Substitutions in a minibinder against a Pectobacteriaceae type III secretion protein

The binder covered two neighbouring surfaces of its target, a type III secretion protein from Pectobacteriaceae. One was helical, with leucines and alanines flanked by acidic residues. The other consisted of strands bearing serines and tryptophans, with a proline-containing loop at their edge. All structures and binding effects described here were inferred by computation, not observed in experiments.

Target sequence: MTSTELAAMLERWLNGGTPTLQLDIDGGAVALVRQSSGVACSAAIPLRALPDEPMLARALQLADAAHAQFQDDTAILSLSPQDEQLWLWMRPDADDVMQLCRSLETLLNQRDVWLSLLTPRAKTPVSAPLNLNTLAFLQGERHA

Starting binder, 90 residues: SEEEEEEEEEVEALAKRLIRYIKIFERLFKKRMKELKGGSPEEKRRAKKVFDKSIEFQIEQFENNVGGASEEVLEEVRRKLRRIRRELRR

Folding the sequences together gives this model.
């Protein structure tokens, strides 16, 4: 999907009355929902396996580091009962198509970093629960 | 009807899974707050804000996806979630 196609879909959705827009972007589910408090955006983290408790514990530690890095732009981690996958959620302060597109780009950038950090890698020892590499990853994926 | 009973069973199963997930997050959050006991007030506030928003989002997703559930099922889920929210404020 091109950015022009995304903007057109968002514009139609914002002008229509449908409460939910569901998309698939780069192999991951994306949902937008109209709520009384505004638009909510979410993106699944397309992990190959369902998260187990050790992964959830690590994800919550990473979520703290993410909030320190992104402040109010931080996407919030959640676990969906529907598909049992981890999802990132945000409520953008956006009321037009271009602001919403920028918010989605921010959401998807965070999703890609989350996917990279939660995907198992070649065996490299990790010695501490508060890993300084966690903080460095957020600097490498912010708004580049 | 049989279709209505199947839909109620599916919603109840999703509600039980939601509550189980929130309890897991609550346990992990409490563990995280113990780790932050010597930390700054800002670190504690940030961690709580993140967890409160995660719980809010999980509840909103459930409610948006089960709009056809009976009011009895929804009220039971809401009651259990209110209890969990009180525990998270401590």
């Amino acid at each position: 999907m091109t950015s022009t196609e995304l903007a057109a879909m968002l514009e139609r959705w914002l002008n229509g009355g449908t409460p939910t827009l569901q998309l698939d972007i780069d192999g991951g589910a994306v949902a937008l929902v109209r709520q009384s408090s505004g638009v909510a955006c979410s993106a699944a983290i397309p992990l190959r396996a369902l998260p187990d408790e050790p992964m959830l514990a690590r994800a919550l530690q990473l979520a703290d580091a993410a909030h320190a890095q992104f402040q109010d732009d931080t996407a919030i981690l959640s676990l969906s009962p529907q598909d049992e996958q981890l999802w990132l959620w945000m409520r953008p302060d956006a009321d037009d198509v271009m602001q919403l597109c920028r918010s989605l780009e921010t959401l998807l950038n965070q999703r890609d970093v989350w996917l990279s950090l939660l995907t198992p890698r070649a065996k490299t020892p990790v010695s501490a629960p508060l890993n300084l590499n966690t903080l460095a990853f957020l600097q490498g994926e912010r708004h580049a | 009807s049989e279709e209505e009973e199947e839909e109620e069973e599916e919603v109840e199963a999703l509600a039980k899974r939601l509550i189980r997930y929130i309890k897991i997050f609550e346990r992990l959050f409490k563990k995280r707050m113990k780790e932050l006991k010597g930390g700054s007030p800002e670190e504690k506030r940030r961690a709580k804000k993140v967890f409160d928003k995660s719980i809010e989002f999980q509840i909103e997703q459930f409610e948006n996806n089960v709009g056809g559930a009976s009011e009895e099922v929804l009220e039971e889920v809401r009651r259990k979630l209110r209890r969990i929210r009180r525990e998270l404020r401590r």

Binder helix 1 reached from target P81 in the loop to the helical patch at target L56 and L60. Binder helix 2 ran from target H67 along the strand containing target S78. Each mutant was made from, and compared with, the best design so far, called the parent sequence. All substitutions were in the binder.

L28H, in helix 1, was predicted to be neutral and was not kept. Leucine had rested against target L56, A57 and L60. Histidine reached only A57 and L60, suggesting some tolerance for looser, more polar packing here.

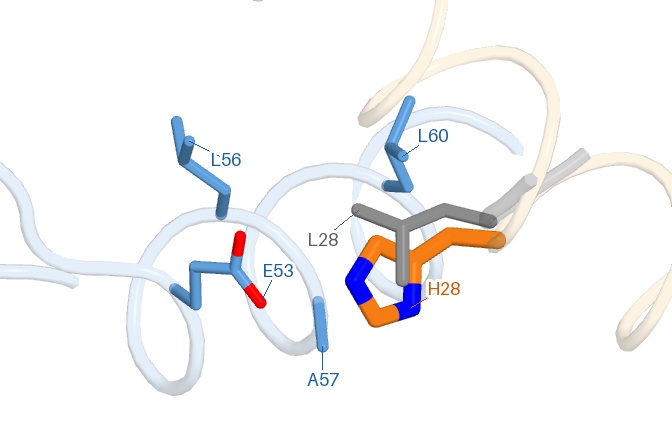
L28H near target L56, A57 and L60, with the old side chain gray, the new one orange and target residues blue. Each close-up shows one of several predicted models, with close polar atoms joined by dashes; the text follows the consensus of the predictions, so the two can differ.

L18I+R27K+F57E came out behind in the prediction. In helix 1, I18 still touched target P81 and K27 kept the salt bridge to target E53. In helix 2, E57 added a salt bridge to target R91, but binder R17 and Y21 lost packing against the loop, which may have outweighed it.

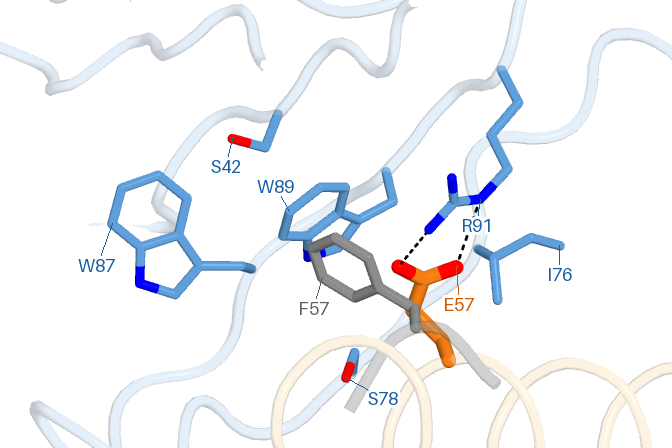
F57E beside target S78, W89 and R91.

Computed binding went down with S54N+F57Y in helix 2. Asparagine preserved serine's hydrogen bond to the backbone of target L77, and tyrosine, like phenylalanine, lay against target S78 and W89. These unchanged contacts did not explain the decline.

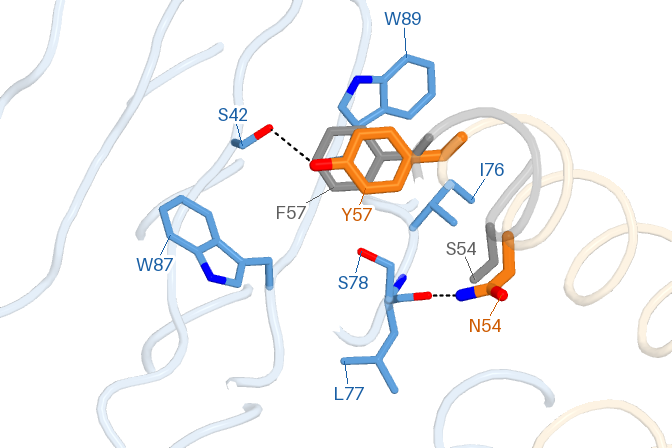
S54N+F57Y beside target L77, S78 and W89.

F25N+F51Y left computed binding about level, and the parent sequence stood. F25 in helix 1 had covered target L56, L60 and L79, whereas asparagine made no lasting contact. Neither ring at position 51 in helix 2 engaged the target steadily. Why the lost hydrophobic packing cost so little was unclear.

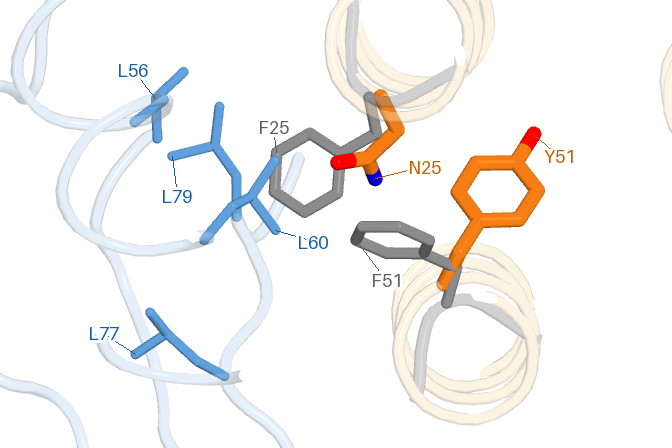
F25N+F51Y with target L56, L60, L77 and L79.

K53F, in helix 2, was also predicted to be neutral. The ring kept lysine's contact with target I76 and reached target W89 as well, but the added aromatic packing brought no clear advantage and was not retained.

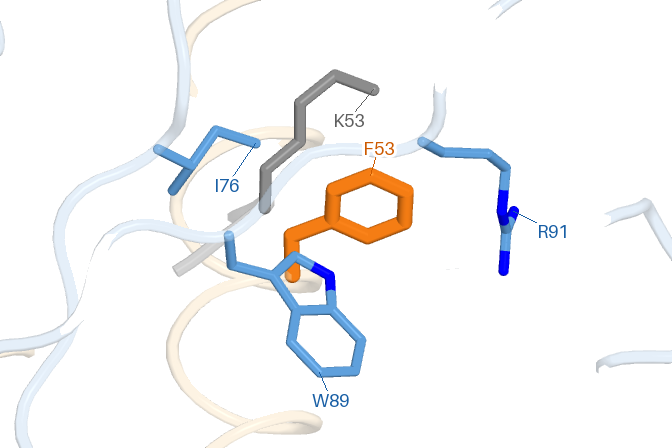
K53F near target I76, W89 and R91.

L14S+R17H, in helix 1, was predicted to be strongly deleterious. L14 had only grazed target P81 and Q82, while R17 had hydrogen-bonded to the backbone of target P81 and leaned on target E84. Histidine may lack the necessary reach, but the mutant could not be placed reliably, so its contacts were unknown.

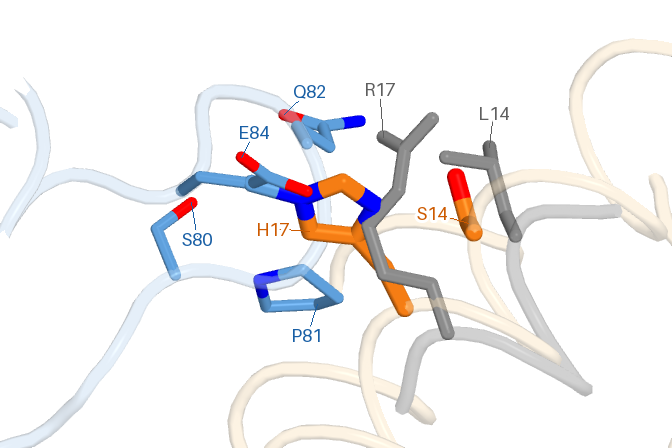
L14S+R17H beside target P81, Q82 and E84.

With I24P, computed binding fell sharply. Isoleucine had scarcely reached target L56, and the mutant had no dependable binding position. Proline lacks the backbone hydrogen that a helix needs for its internal bonding, so distortion of helix 1 was a likelier cause than lost contact.

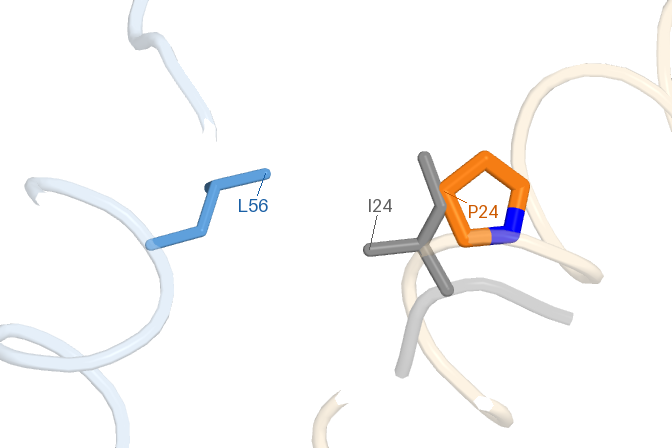
I24P near target L56.

L14F+R27K+R32G, all in helix 1, came out far behind in the prediction. R27 and R32 had formed salt bridges to target E53 and D64, respectively. Glycine cannot form such a bridge and tends to loosen helices, but the modelled complex was uncertain and no substitution could be singled out.

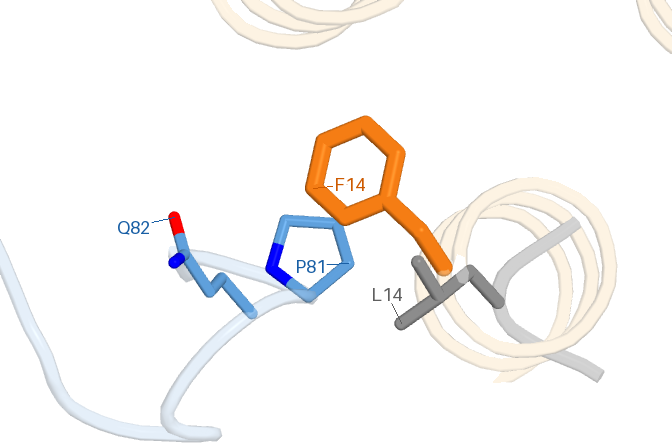
L14F beside target P81 and Q82.

R17E+R27F+E35N, in the same helix, lowered computed binding greatly. E35 had only brushed target Q61, but both arginines had faced acidic residues. Repulsion between E17 and target E84, and loss of the bridge to target E53, were plausible causes, although no trustworthy arrangement emerged to show them.

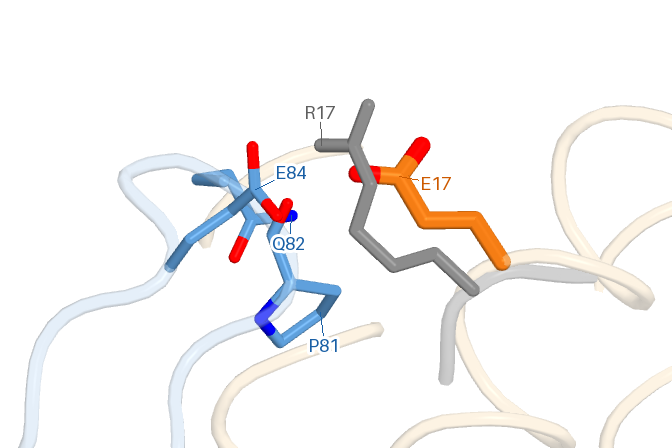
R17E, overlaid on the parent sequence's pose, near target P81, Q82 and E84.

L14F+R46T+E60D was predicted to be deleterious. In helix 2, R46 had lain against target H67 and A68, and E60 had paired with target R91. The shorter replacements might have fallen short of those partners, or F14 might have crowded the loop. Uncertain placement left the question open.

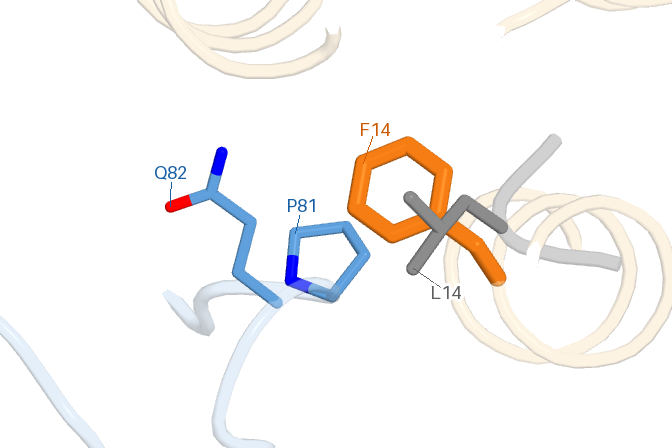
L14F with target P81 and Q82.

Computed binding dropped steeply with R17I+R46M. Nonpolar side chains replaced the arginines facing target P81 and H67, and the binder again lacked a reliable placement. Isoleucine's side chain cannot supply R17's hydrogen bond, which may have contributed.

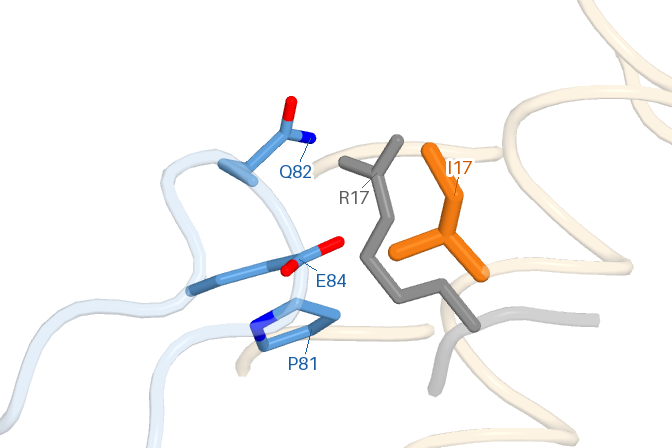
R17I near target P81, Q82 and E84.

F57S was predicted to be strongly beneficial, and this mutant became the parent sequence. Phenylalanine had lain over target S78 and W89. Serine touched only W89, while binder Q61 gained a hydrogen bond to target S78. A small side chain probably let helix 2 settle better against the strand. A ring that makes contacts can still be in the way.

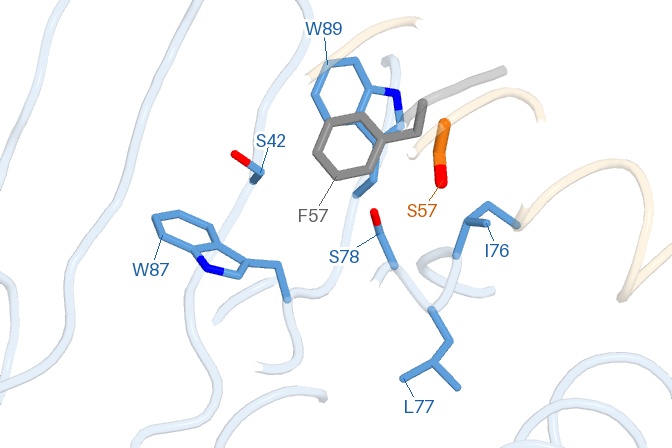
F57S beside target S78, W87 and W89.

K53L+Q61M, in helix 2, came out ahead in the prediction and was carried forward. Leucine kept the contact with target I76. Methionine gave up glutamine's hydrogen bond to target S78 but lay against target W87 as well as W89, a reasonable match for a flexible, nonpolar chain. Target S78 now bonded to binder S57 and the backbone of binder Q58. Either substitution could have driven the gain.

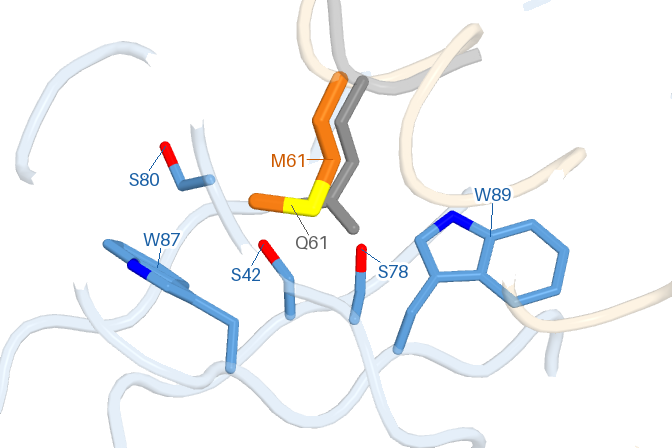
Q61M near target S78, W87 and W89.

Y21G+S54V made no clear difference to computed binding and was set aside. Glycine lost tyrosine's hydrogen bond to target E84 and nearly all its packing along target L79 to P81. Valine traded serine's hydrogen bond to the target L77 backbone for packing against that residue, and binder S57 took over the bond. Gains and losses may have cancelled.

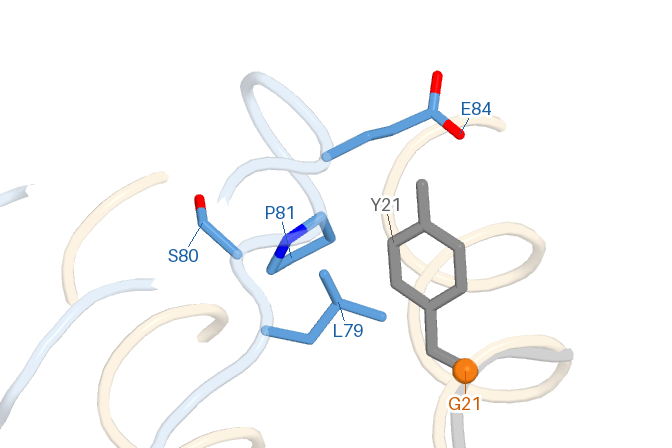
Y21G beside target L79, S80, P81 and E84.

Computed binding went up with Y21H+S54V+N65Q, which became the parent sequence. Unlike glycine, histidine kept both the packing against target L79 and the hydrogen bond to target E84. V54 again met target L77. In helix 2, N65 had simply touched target Q82, whereas the longer glutamine also hydrogen-bonded to its backbone and to target S80. Binder R20 gained a salt bridge to target E84. This richer polar network may explain the gain, though no substitution was tested alone.

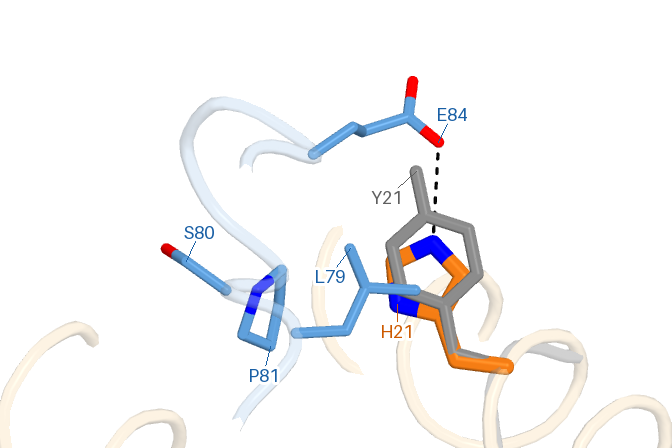
Y21H beside target L79, S80, P81 and E84.

R17K+L18Y came out behind in the prediction. Both new residues touched target P81, but lysine lost arginine's hydrogen bonds to the backbone of target P81 and Q82, along with its salt bridge to target E84. This suggested that arginine's branched, hydrogen-donating tip mattered beyond its charge, although Y18 may have shared responsibility.

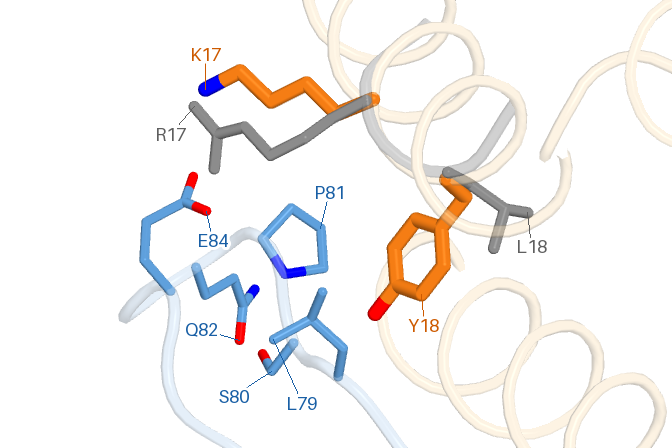
R17K+L18Y near target P81, Q82 and E84.

V50T, in helix 2, was predicted to be neutral and was not adopted. Valine had touched target A63 and H67. The similarly sized threonine touched target A63 and D64 and hydrogen-bonded to target H67, but binder Q58 lost its bond to the target L79 backbone, perhaps an even trade.

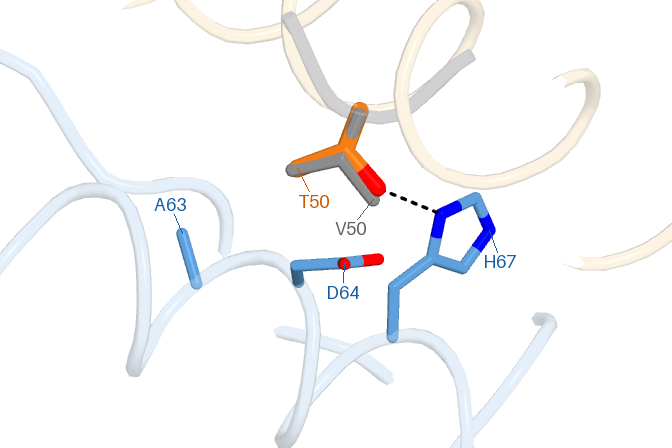
V50T beside target A63, D64 and H67.

R17M+L18F+S57K lowered computed binding. M17 and F18 still touched target P81, but methionine made none of arginine's polar bonds. K57 lost serine's hydrogen bonds to target L77 and S78 and brought a positive charge close to target R91. Changes on either helix could have caused the decline.

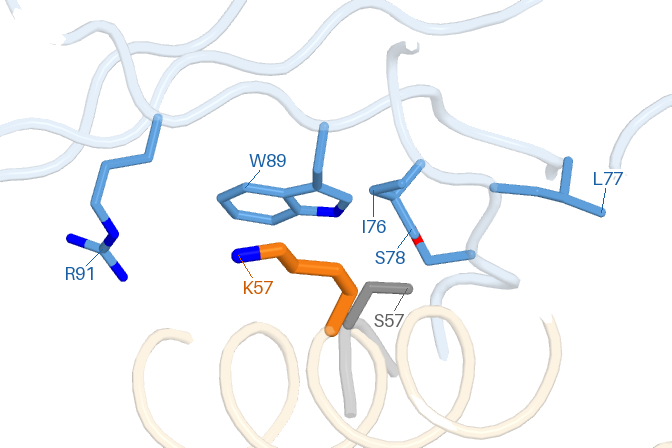
S57K near target L77, S78, W89 and R91.

The best design overall carried Y21H+K53L+S54V+F57S+Q61M+N65Q. It came out far ahead of the starting binder in the prediction, with a confidently modelled interface.

Final binder: SEEEEEEEEEVEALAKRLIRHIKIFERLFKKRMKELKGGSPEEKRRAKKVFDLVIESQIEMFENQVGGASEEVLEEVRRKLRRIRRELRR

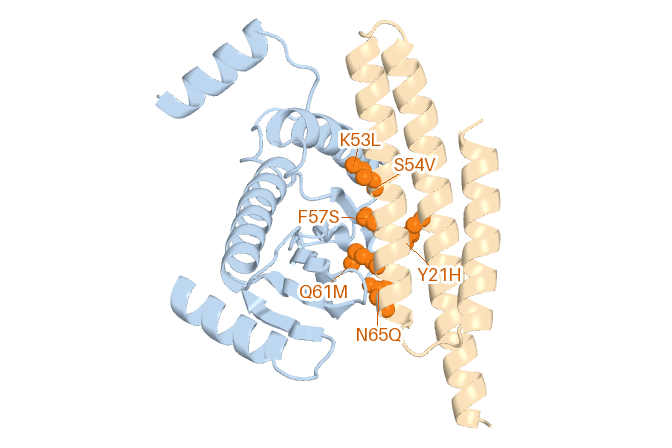
The final complex, with the target pale blue, the binder pale orange and side chains that differ from the start as orange spheres.

On binder helix 1, the predictions favored arginine at 17, bonding to the target's loop backbone and to target E84. Every mutant that replaced it fell behind, although all carried other substitutions. The favored design also directed R20 and H21 toward target E84, and R27 and R32 toward target E53 and D64. Binder F25 and L28 covered the target's leucine patch, but polar replacements there were tolerated.

On binder helix 2, the clearest predicted preference was for a small serine at 57, facing target S78 and W89. Combined substitutions supported nonpolar residues at 53, 54 and 61, against target I76, L77 and W87, and glutamine at 65 to reach the loop. The predictions argued against proline within helix 1 and, less directly, against giving up its arginines or placing a bulky or charged side chain at 57.